Step notes on a minibinder for a KTSC domain-containing protein

The target is a KTSC domain-containing protein from Terriglobia.

Target sequence: MNWVAVDSSVFASVAYRCDQRQLFLRFHSGKVYRYFGFPSEHYDELLAAESKGGYFAESIRGKFLYEEVREA

Starting binder sequence: MSEFEKLLEIFEENATEKEIKLLKKLLKILEKEVLKAIKKNISKKEFNDKFLKKYVLPQENNFKDFELFLVFIDVKYVFLKKIYKKILSQ

A model of the two together, with the target as the first chain:
């Protein structure tokens, strides 16, 4: 999985699987969530956002099916 | 409604009185630290790394929804940065 480090107080890194339309968000807590049915143009918007936490709250939270990803 | 006000409403729906008091304390610290960072021309990355490590990450077990708390801090940081830069440029 190709994680991209981001400069955010919320996320340590993000990843997007275009073939599966899945967004992965790694919070600084260490928790990872994946979001289903996530359009690639919304991923571009997230990457460009000045406040990625603000974009998440406004445009992602509560709008997509999601689950916590448990890593080893 | 502002993004900050929306987030505050969401946070308070499930927050304990202790969590709200802790948040208010950390926001006062954030206000001071953002102003210092702007005056010293500290990068966003350096500020986030230091502030997160010193003030935010130690609180992980004190918040039921720590990820929402992280979101709140980020939104407030961006807002404060904009305001302080305008004030200091006058």
């Amino acid at each position: 999985m190709n994680w991209v480090a981001v400069d955010s107080s919320v996320f340590a890194s993000v990843a997007y699987r275009c073939d599966q339309r899945q967004l992965f968000l790694r919070f600084h807590s260490g928790k990872v969530y994946r979001y289903f049915g996530f359009p690639s143009e919304h991923y571009d918007e997230l990457l460009a956002a000045e406040s990625k936490g603000g974009y998440f709250a406004e445009s992602i939270r509560g709008k997509f099916l999601y689950e916590e990803v448990r890593e080893a | 409604m502002s993004e900050f006000e929306k987030l505050l409403e969401i946070f308070e729906e499930n927050a304990t009185e202790k969590e709200i008091k802790l948040l208010k304390k950390l926001l006062k610290i954030l206000e001071k630290e953002v102003l210092k960072a702007i005056k010293k021309n500290i990068s966003k990355k350096e500020f986030n790394d230091k502030f997160l490590k010193k003030y935010v990450l130690p609180q992980e077990n004190n918040f039921k929804d720590f990820e929402l708390f992280l979101v709140f801090i980020d939104v407030k940081y961006v807002f404060l940065k904009k305001i302080y830069k305008k004030i200091l440029s006058q």

Every structure here, and every judgement about binding, comes from computation; nothing has been measured in the laboratory.

It is through N48Q that the binder is modified in the first step, and its predicted affinity for the target rises. Position 48 sits on the binder's third helix. In the starting design Asn48 hydrogen-bonds to the target's Asp7 and rests against the target's Ser9. Gln48 keeps the Ser9 contact but not the hydrogen bond. Nearby, binder Lys44 loses its contact with target Asp7, Leu52 its contact with target Ser9, and Asp74 its packing against target Gly53. A list made up mostly of losses does not explain the gain. Gln48 is carried forward.

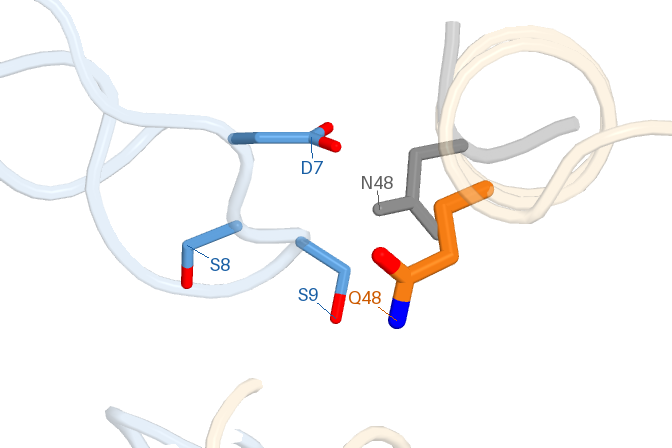
Close-up of N48Q, with the old side chain in gray, the new one in orange and the target's Asp7, Ser8 and Ser9 in blue. Each close-up shows one of several predicted models, with close polar atoms joined by dashes; the text goes by what most predictions agree on, which may be fewer bonds.

With L7V, predicted binding comes out weaker than for the best design so far. Leu7 lies on the binder's first helix, where its greasy side chain packs against the target's Ala57. Val7 is still near that alanine but makes only slight contact. Both residues are hydrophobic, so the likely cause is size: valine is smaller and probably covers less of the alanine. This swap is made alone, so the result belongs to position 7. Leu7 stays.

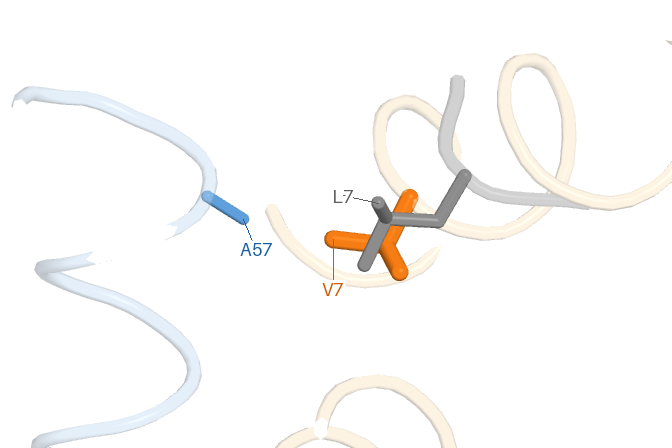
Close-up of L7V beside the target's Ala57.

Our calculations indicate that L68I + K82G strongly disfavors complex formation with the target. Both positions are on the binder's fourth helix. Before the step, Leu68 packs against the target's Arg61, and Lys82 sits loosely near the target's Glu50. Afterwards the model does not settle on a trustworthy arrangement, so no new contacts can be read. Glycine has no side chain and cannot offer Glu50 the positive charge that lysine does, which may contribute. The two swaps are not separated, and neither is kept.

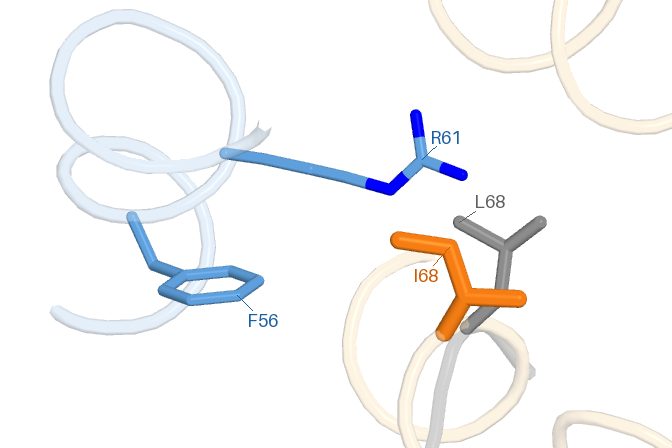
Close-up of L68I with the target's Phe56 and Arg61.

So, the K44H + L57T + E67F variant versus the best design so far: the variant is predicted to bind much more weakly. Lys44 and Leu57 are on the binder's third helix, Glu67 on its fourth. Lys44 hydrogen-bonds to the backbone of the target's Glu50, and Leu57 packs against the target's His28. Glu67 packs against the target's Phe27 and Lys31 and hydrogen-bonds to its Ser29. The variant's placement is too uncertain to show what replaces these contacts. Phenylalanine lacks the negative charge that suits Lys31, a plausible part of the loss, but three swaps share the result. The earlier residues remain.

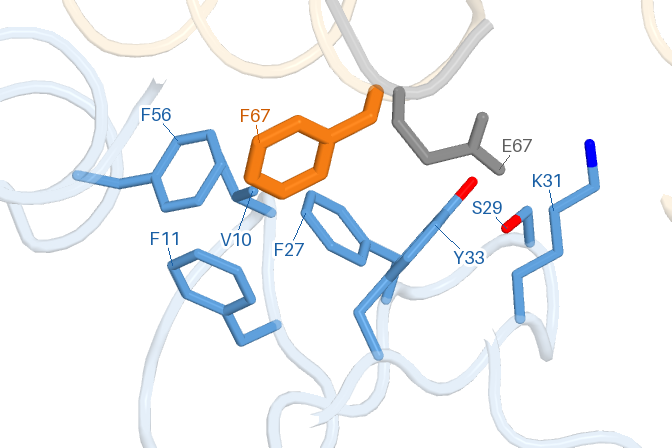
Close-up of E67F, with the variant laid onto the earlier design's pose, near the target's Phe27, Ser29, Lys31 and Phe56.

It is through E3A + Q48L that the binder is modified next, and its predicted affinity for the target falls. On the first helix, Glu3 packs against the target's Gly54 but brings a negative charge close to the target's Glu58. Ala3 removes that like charge and leaves only a faint contact with Glu58. On the third helix, Gln48 rests on the target's Ser9, while Leu48 reaches both Ser8 and Ser9. Other contacts shift: binder Lys44 now hydrogen-bonds to the backbone of target Asp7 and packs on that residue, giving up the backbone of Glu50; binder Leu52 gains Ser9; binder Leu68 loses Arg61. Leucine cannot hydrogen-bond through its side chain, so it may suit two serines poorly. The swaps come as a pair, and the design is left as it was.

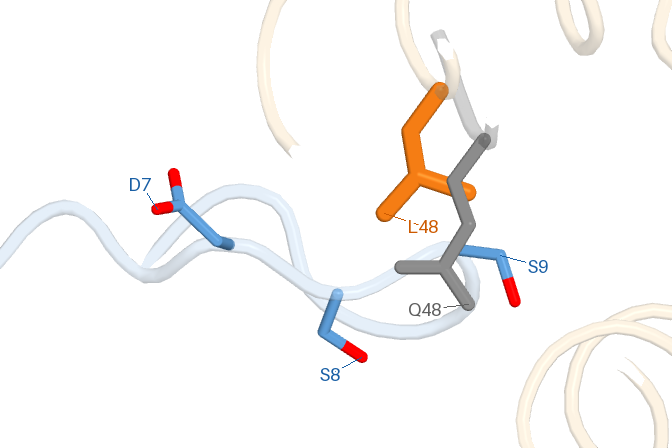
Close-up of Q48L with the target's Asp7, Ser8 and Ser9.

With Q48N + E67M, predicted binding comes out far weaker than for the best design so far. Gln48 touches the target's Ser9; Glu67 packs against the target's Phe27 and Lys31 and hydrogen-bonds to its Ser29. No dependable complex emerges from the model, so the new contacts stay unknown. Q48N alone would simply restore the starting design, which is predicted to be weaker, but not by so large a margin. Much of the drop therefore probably involves E67M, which replaces a charged side chain with an uncharged one beside Lys31. Gln48 and Glu67 both stay.

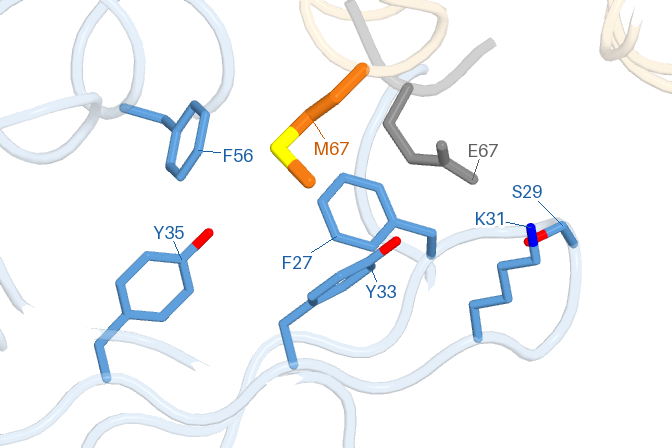
Close-up of E67M with the target's Phe27, Ser29, Lys31 and Phe56.

Our calculations indicate that E3R + L52V disfavors complex formation with the target. Glu3, on the first helix, packs against target Gly54 and sits uneasily near target Glu58. Arg3 keeps the glycine contact and forms a salt bridge with Glu58. On the third helix, Leu52 packs against the target's His28, and Val52 touches both His28 and Ser9. Binder Lys44 also gains packing on target Asp7, Lys82 gains a salt bridge with target Glu50, and the backbone of Asp74 hydrogen-bonds to target Ser9. The one listed loss is binder Val71's packing on target Phe56. These contacts do not account for the poorer result, and a new salt bridge is evidently no guarantee of a better prediction. Neither swap is adopted.

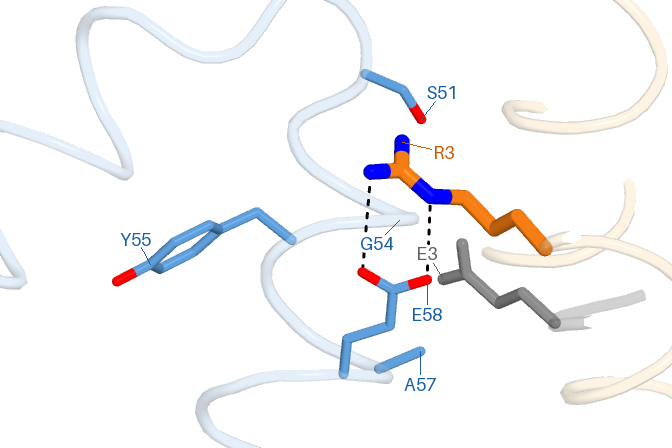
Close-up of E3R with the target's Gly54, Ala57 and Glu58.

So, the Q48M + E67H + L70F variant versus the best design so far: the variant is predicted to bind much more weakly. Gln48 rests on the target's Ser9, and Glu67 serves the target's Phe27, Ser29 and Lys31 as before. Leu70, also on the fourth helix, packs between the target's Val10 and Phe27. The model offers no reliable position for the variant. Phenylalanine is bulkier than leucine and may not fit the space at position 70, though this cannot be told apart from the effects of the other two swaps. All three are dropped.

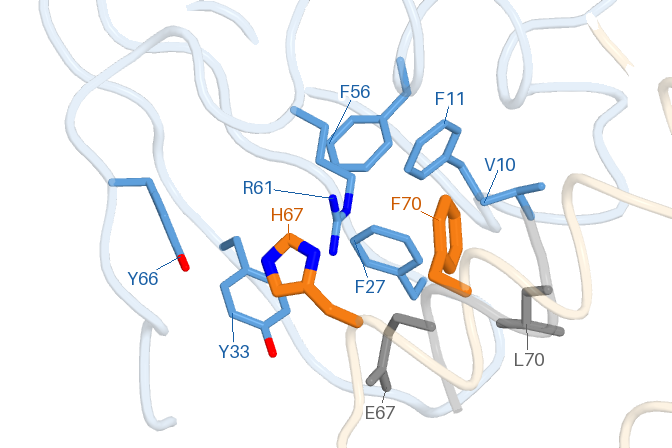
Close-up of L70F and E67H, with the variant laid onto the earlier design's pose, near the target's Val10, Phe27 and Phe56.

It is through V75L that the binder is modified in the next step, and its predicted affinity for the target falls. Val75, on the fourth helix, lies just within reach of the target's Ser51, Gly53 and Gly54. Leu75 packs more definitely against Gly54, but the neighboring binder residue Val71 loses its contact with target Gly53. The larger side chain may gain its own contact at a neighbor's expense. As a lone swap, it ties the result to position 75. Val75 is retained.

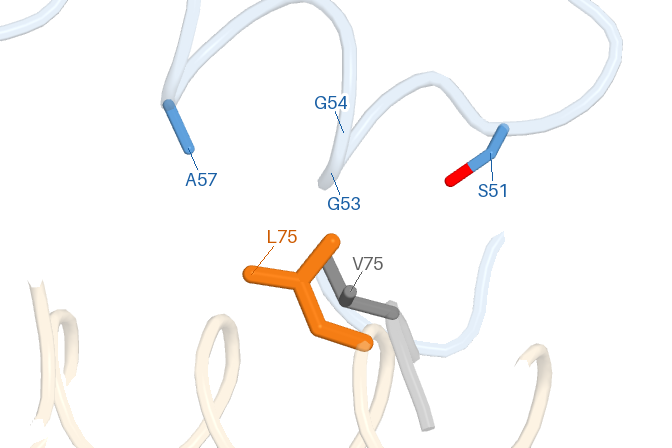
Close-up of V75L with the target's Ser51, Gly53, Gly54 and Ala57.

With E3S + K44R + E60Q, predicted binding comes out stronger than for the best design so far. On the first helix, Glu3 packs against target Gly54 with its negative charge near target Glu58; Ser3 instead hydrogen-bonds to Glu58 and packs on it. On the third helix, Arg44 preserves lysine's hydrogen bond to the backbone of target Glu50. Farther along that helix, Glu60 only packs on the target's Ser29, whereas Gln60 also hydrogen-bonds to that serine's backbone. Replacing the like charge at position 3 with a neutral polar group is a reasonable part of the explanation, but the three swaps are not tested apart. All are carried forward.

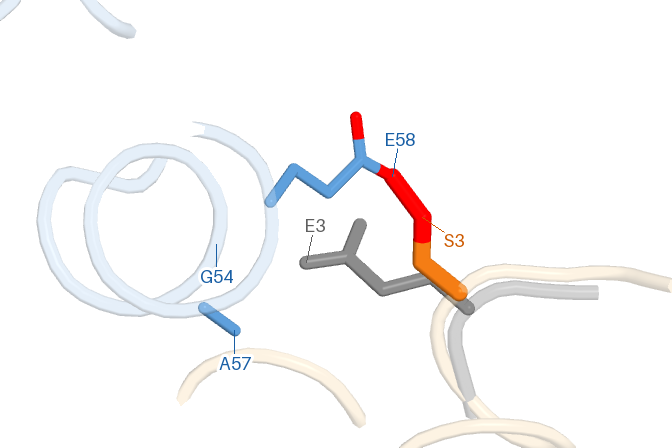
Close-up of E3S with the target's Gly54, Ala57 and Glu58.

Our calculations indicate that R44M + Q60N + L70S strongly disfavors complex formation with the target. Arg44 hydrogen-bonds to the backbone of target Glu50, Gln60 packs on target Ser29 and hydrogen-bonds to its backbone, and Leu70 packs against target Val10 and Phe27. The variant's pose cannot be trusted, so its contacts are not interpreted. Serine is small and polar, probably a poor replacement for leucine between two hydrophobic residues. How much each swap costs remains open. Arg44, Gln60 and Leu70 stay in place.

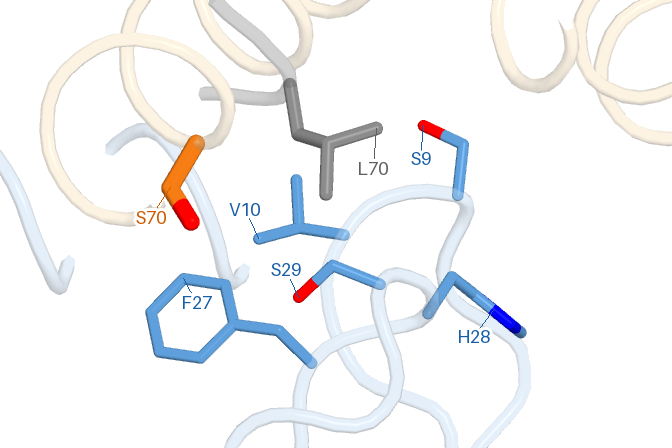
Close-up of L70S, with the variant laid onto the earlier design's pose, near the target's Val10, Phe27 and Ser29.

So, the Q60Y + D65W + D74H variant versus the best design so far: the variant is predicted to bind much more weakly. Gln60 holds the target's Ser29. Asp65, in the loop before the fourth helix, forms a salt bridge with the target's Arg61. Asp74, on that helix, packs on target Val10 and hydrogen-bonds to target Ser9, Ser51 and the backbone of Gly53. The model cannot place the new version with confidence. Tryptophan has no charge to pair with Arg61, which may account for some of the loss, but the three effects are mixed. The original trio remains.

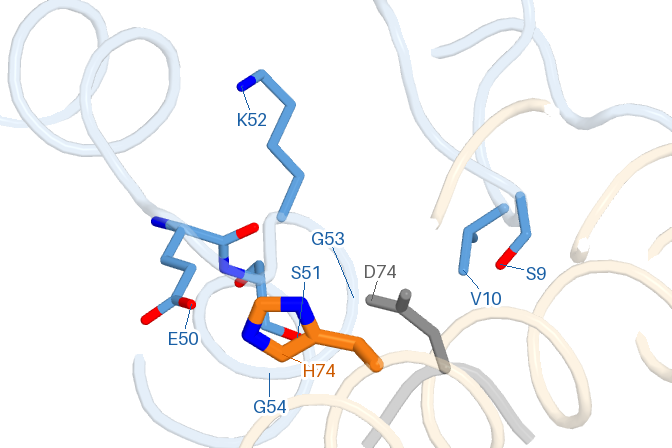
Close-up of D74H, with the variant laid onto the earlier design's pose, near the target's Ser9, Val10, Ser51 and Gly53.

It is through N61K + V78A that the binder is modified now, and its predicted affinity for the target rises. Position 61, on the third helix, has no steady contact with the target before or after. Val78, on the fourth helix, packs against target Ser51, a contact the smaller Ala78 does not keep. Elsewhere, binder Leu7 packs on target Ala57, Ile10 on target Arg61 and Lys45 on target Asp7, while binder Asp65 loses its salt bridge with Arg61. Direct contacts at the two changed positions do not explain the gain, and the swaps are not tested singly. Lys61 and Ala78 join the best design so far.

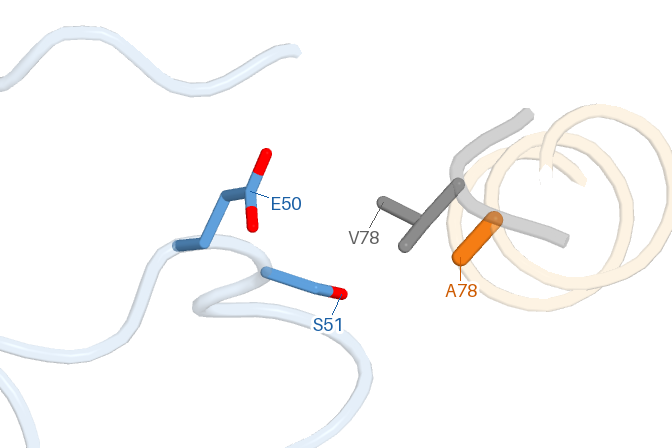
Close-up of V78A with the target's Glu50 and Ser51.

With L7K + L68Q, predicted binding comes out far weaker than for the best design so far. Leu7 packs on the target's Ala57, and Leu68 has only a marginal contact with target Arg61. No convincing complex is modelled for the variant. Lysine's charge is probably unwelcome where leucine's hydrophobic side chain meets alanine, although L68Q may also matter. Both leucines are kept.

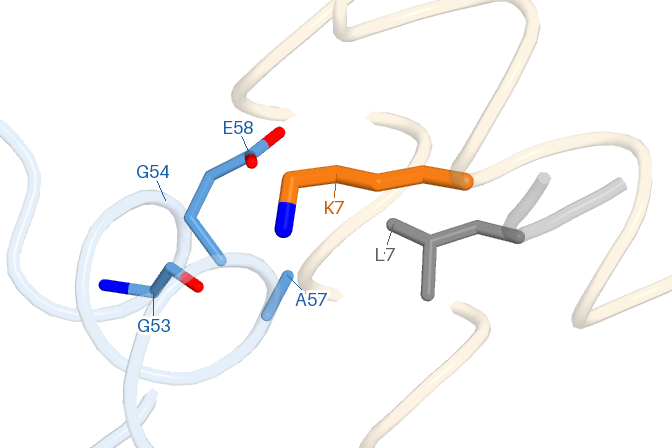
Close-up of L7K, with the variant laid onto the earlier design's pose, near the target's Gly53, Gly54, Ala57 and Glu58.

Our calculations indicate that F69L + K76H favors complex formation with the target. Both positions are on the fourth helix, and neither has a steady target contact before or after the step. The listed changes are losses elsewhere: binder Glu67 no longer forms a salt bridge with target Lys31, and binder Asp74 no longer hydrogen-bonds to target Ser9. The contacts therefore leave the improvement unexplained, and the pair cannot be divided into separate effects. Leu69 and His76 are carried forward.

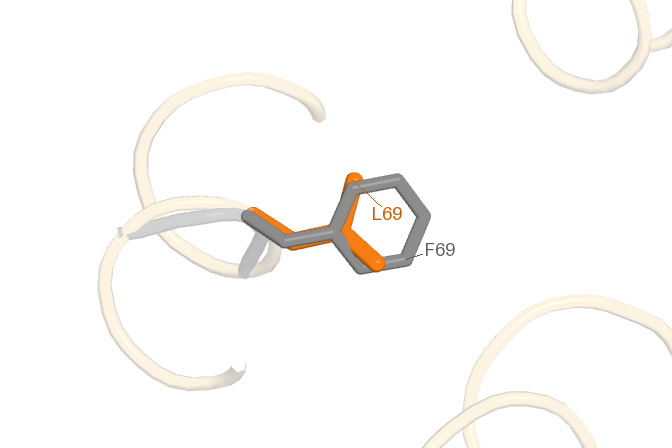
Close-up of F69L, with no target residue close enough to be drawn.

So, the L7V + E67I + D74N variant versus the best design so far: the variant is predicted to bind much more weakly. Leu7 packs on target Ala57. Glu67 packs on target Phe27, Ser29 and Lys31 and hydrogen-bonds to Ser29. Asp74 packs on target Val10 and hydrogen-bonds to Ser51 and to the backbone of Gly53. The variant yields no pose firm enough to compare. Isoleucine cannot replace glutamate's charge or hydrogen bond, a likely contributor. L7V is also predicted to weaken binding by itself in the earlier background, but the shares here are unknown. The swaps are set aside.

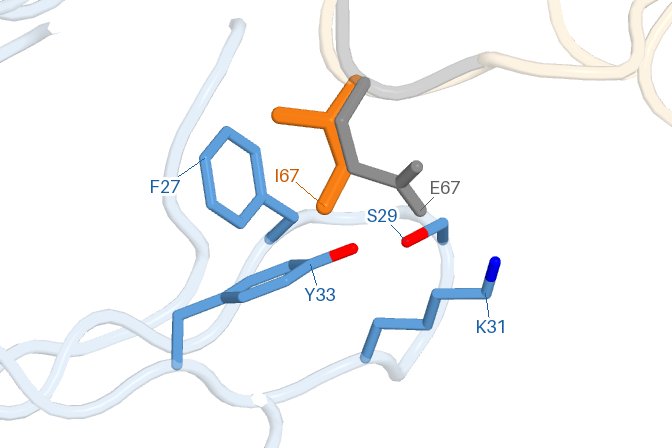
Close-up of E67I, with the variant laid onto the earlier design's pose, near the target's Phe27, Ser29, Lys31 and Tyr33.

It is through L57Y + D74K that the binder is modified in this step, and its predicted affinity for the target falls sharply. Leu57, on the third helix, packs on the target's His28. Asp74, on the fourth, packs on target Val10 and hydrogen-bonds to Ser51 and the backbone of Gly53. Once more the modelled arrangement is too unsure to supply new contacts. D74K reverses the charge at a well-connected position, which probably hurts, though L57Y is not ruled out as a cause. Leu57 and Asp74 remain.

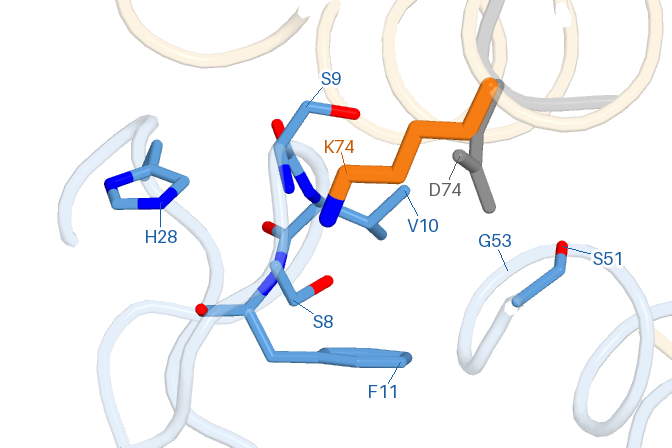
Close-up of D74K, with the variant laid onto the earlier design's pose, near the target's Ser9, Val10, Ser51 and Gly53.

With R44L + Q60I, predicted binding comes out far weaker than for the best design so far. Arg44 packs on target Glu50 and forms a salt bridge with it; Gln60 packs on target Ser29 and hydrogen-bonds to its backbone. Neither Leu44 nor Ile60 keeps a steady target contact, and binder Leu57 also loses its packing on target His28. The new side chains are hydrophobic and cannot make the polar contacts they replace, which fits the drop. The two losses arrive together, so they cannot be weighed separately. Arg44 and Gln60 stay.

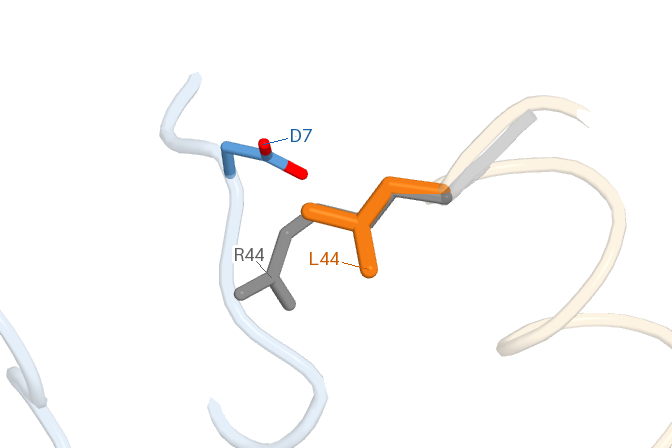
Close-up of R44L, with the old binder laid onto the new pose, near the target's Asp7.

Our calculations indicate that R44Q + E67V + V71F strongly disfavors complex formation with the target. Arg44 bridges to target Glu50, Glu67 holds target Phe27, Ser29 and Lys31, and Val71 packs on target Phe56. The variant's complex is not modelled reliably. R44Q and E67V each remove a charge that faces an opposite one on the target, so weaker electrostatic attraction is a plausible reason, with V71F a possible further cause. None of the three is retained.

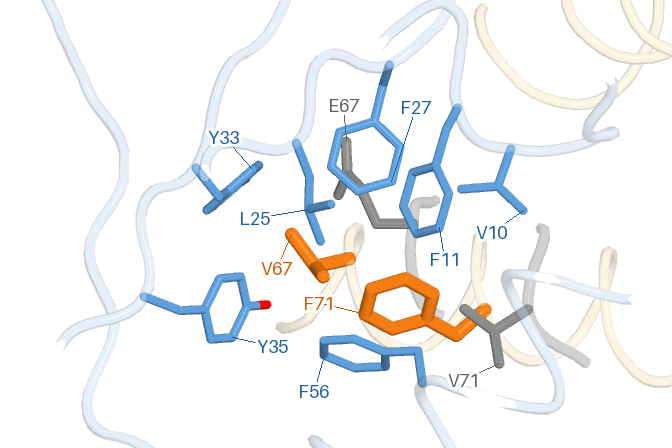
Close-up of V71F and E67V with the target's Val10, Phe27, Tyr33 and Phe56.

The overall best is therefore the design that gained F69L + K76H. Relative to the start it carries E3S, K44R, N48Q, E60Q, N61K, F69L, K76H and V78A, and it is predicted to bind far more strongly.

Best binder sequence: MSSFEKLLEIFEENATEKEIKLLKKLLKILEKEVLKAIKKNISRKEFQDKFLKKYVLPQQKNFKDFELLLVFIDVHYAFLKKIYKKILSQ

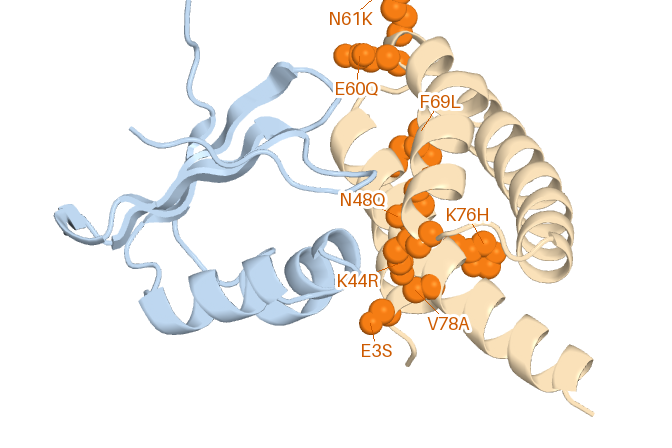
The whole final complex, with the target in pale blue, the binder in pale orange and the side chains that differ from the start as orange spheres.

What this target wants, as far as the predictions go, is a binder that matches small hydrophobic patches and places polar or charged groups precisely between them. At position 7 they favor leucine against target Ala57: valine is worse alone, and lysine appears in a much weaker pair. Leucine is also the favored residue at 70, near target Val10 and Phe27, and at 57, beside target His28, though the alternatives there are tested only in combinations. Valine is favored at 75, where leucine alone is worse.

The polar positions look equally demanding. Glutamate at 67 suits target Ser29 and Lys31, and every variant carrying a replacement, whether hydrophobic or histidine, falls far behind. Aspartate at 74 serves target Ser51 and Gly53, and its replacements likewise occur only in much weaker variants. Position 44 favors a long, positively charged side chain near target Glu50. Glutamine is favored at 60 beside target Ser29, and at 48 beside target Ser9, where it beats asparagine in a direct comparison. Serine at 3 belongs to a successful combination, while alanine and arginine there do not.

The predictions advise against exchanging these charged or hydrogen-bonding residues for hydrophobic ones, putting charge at position 7, or assuming that more contacts mean better binding. Changes at 61, 69, 76 and 78 accompany gains that direct contacts do not explain, so residues away from the interface also deserve testing, preferably one at a time.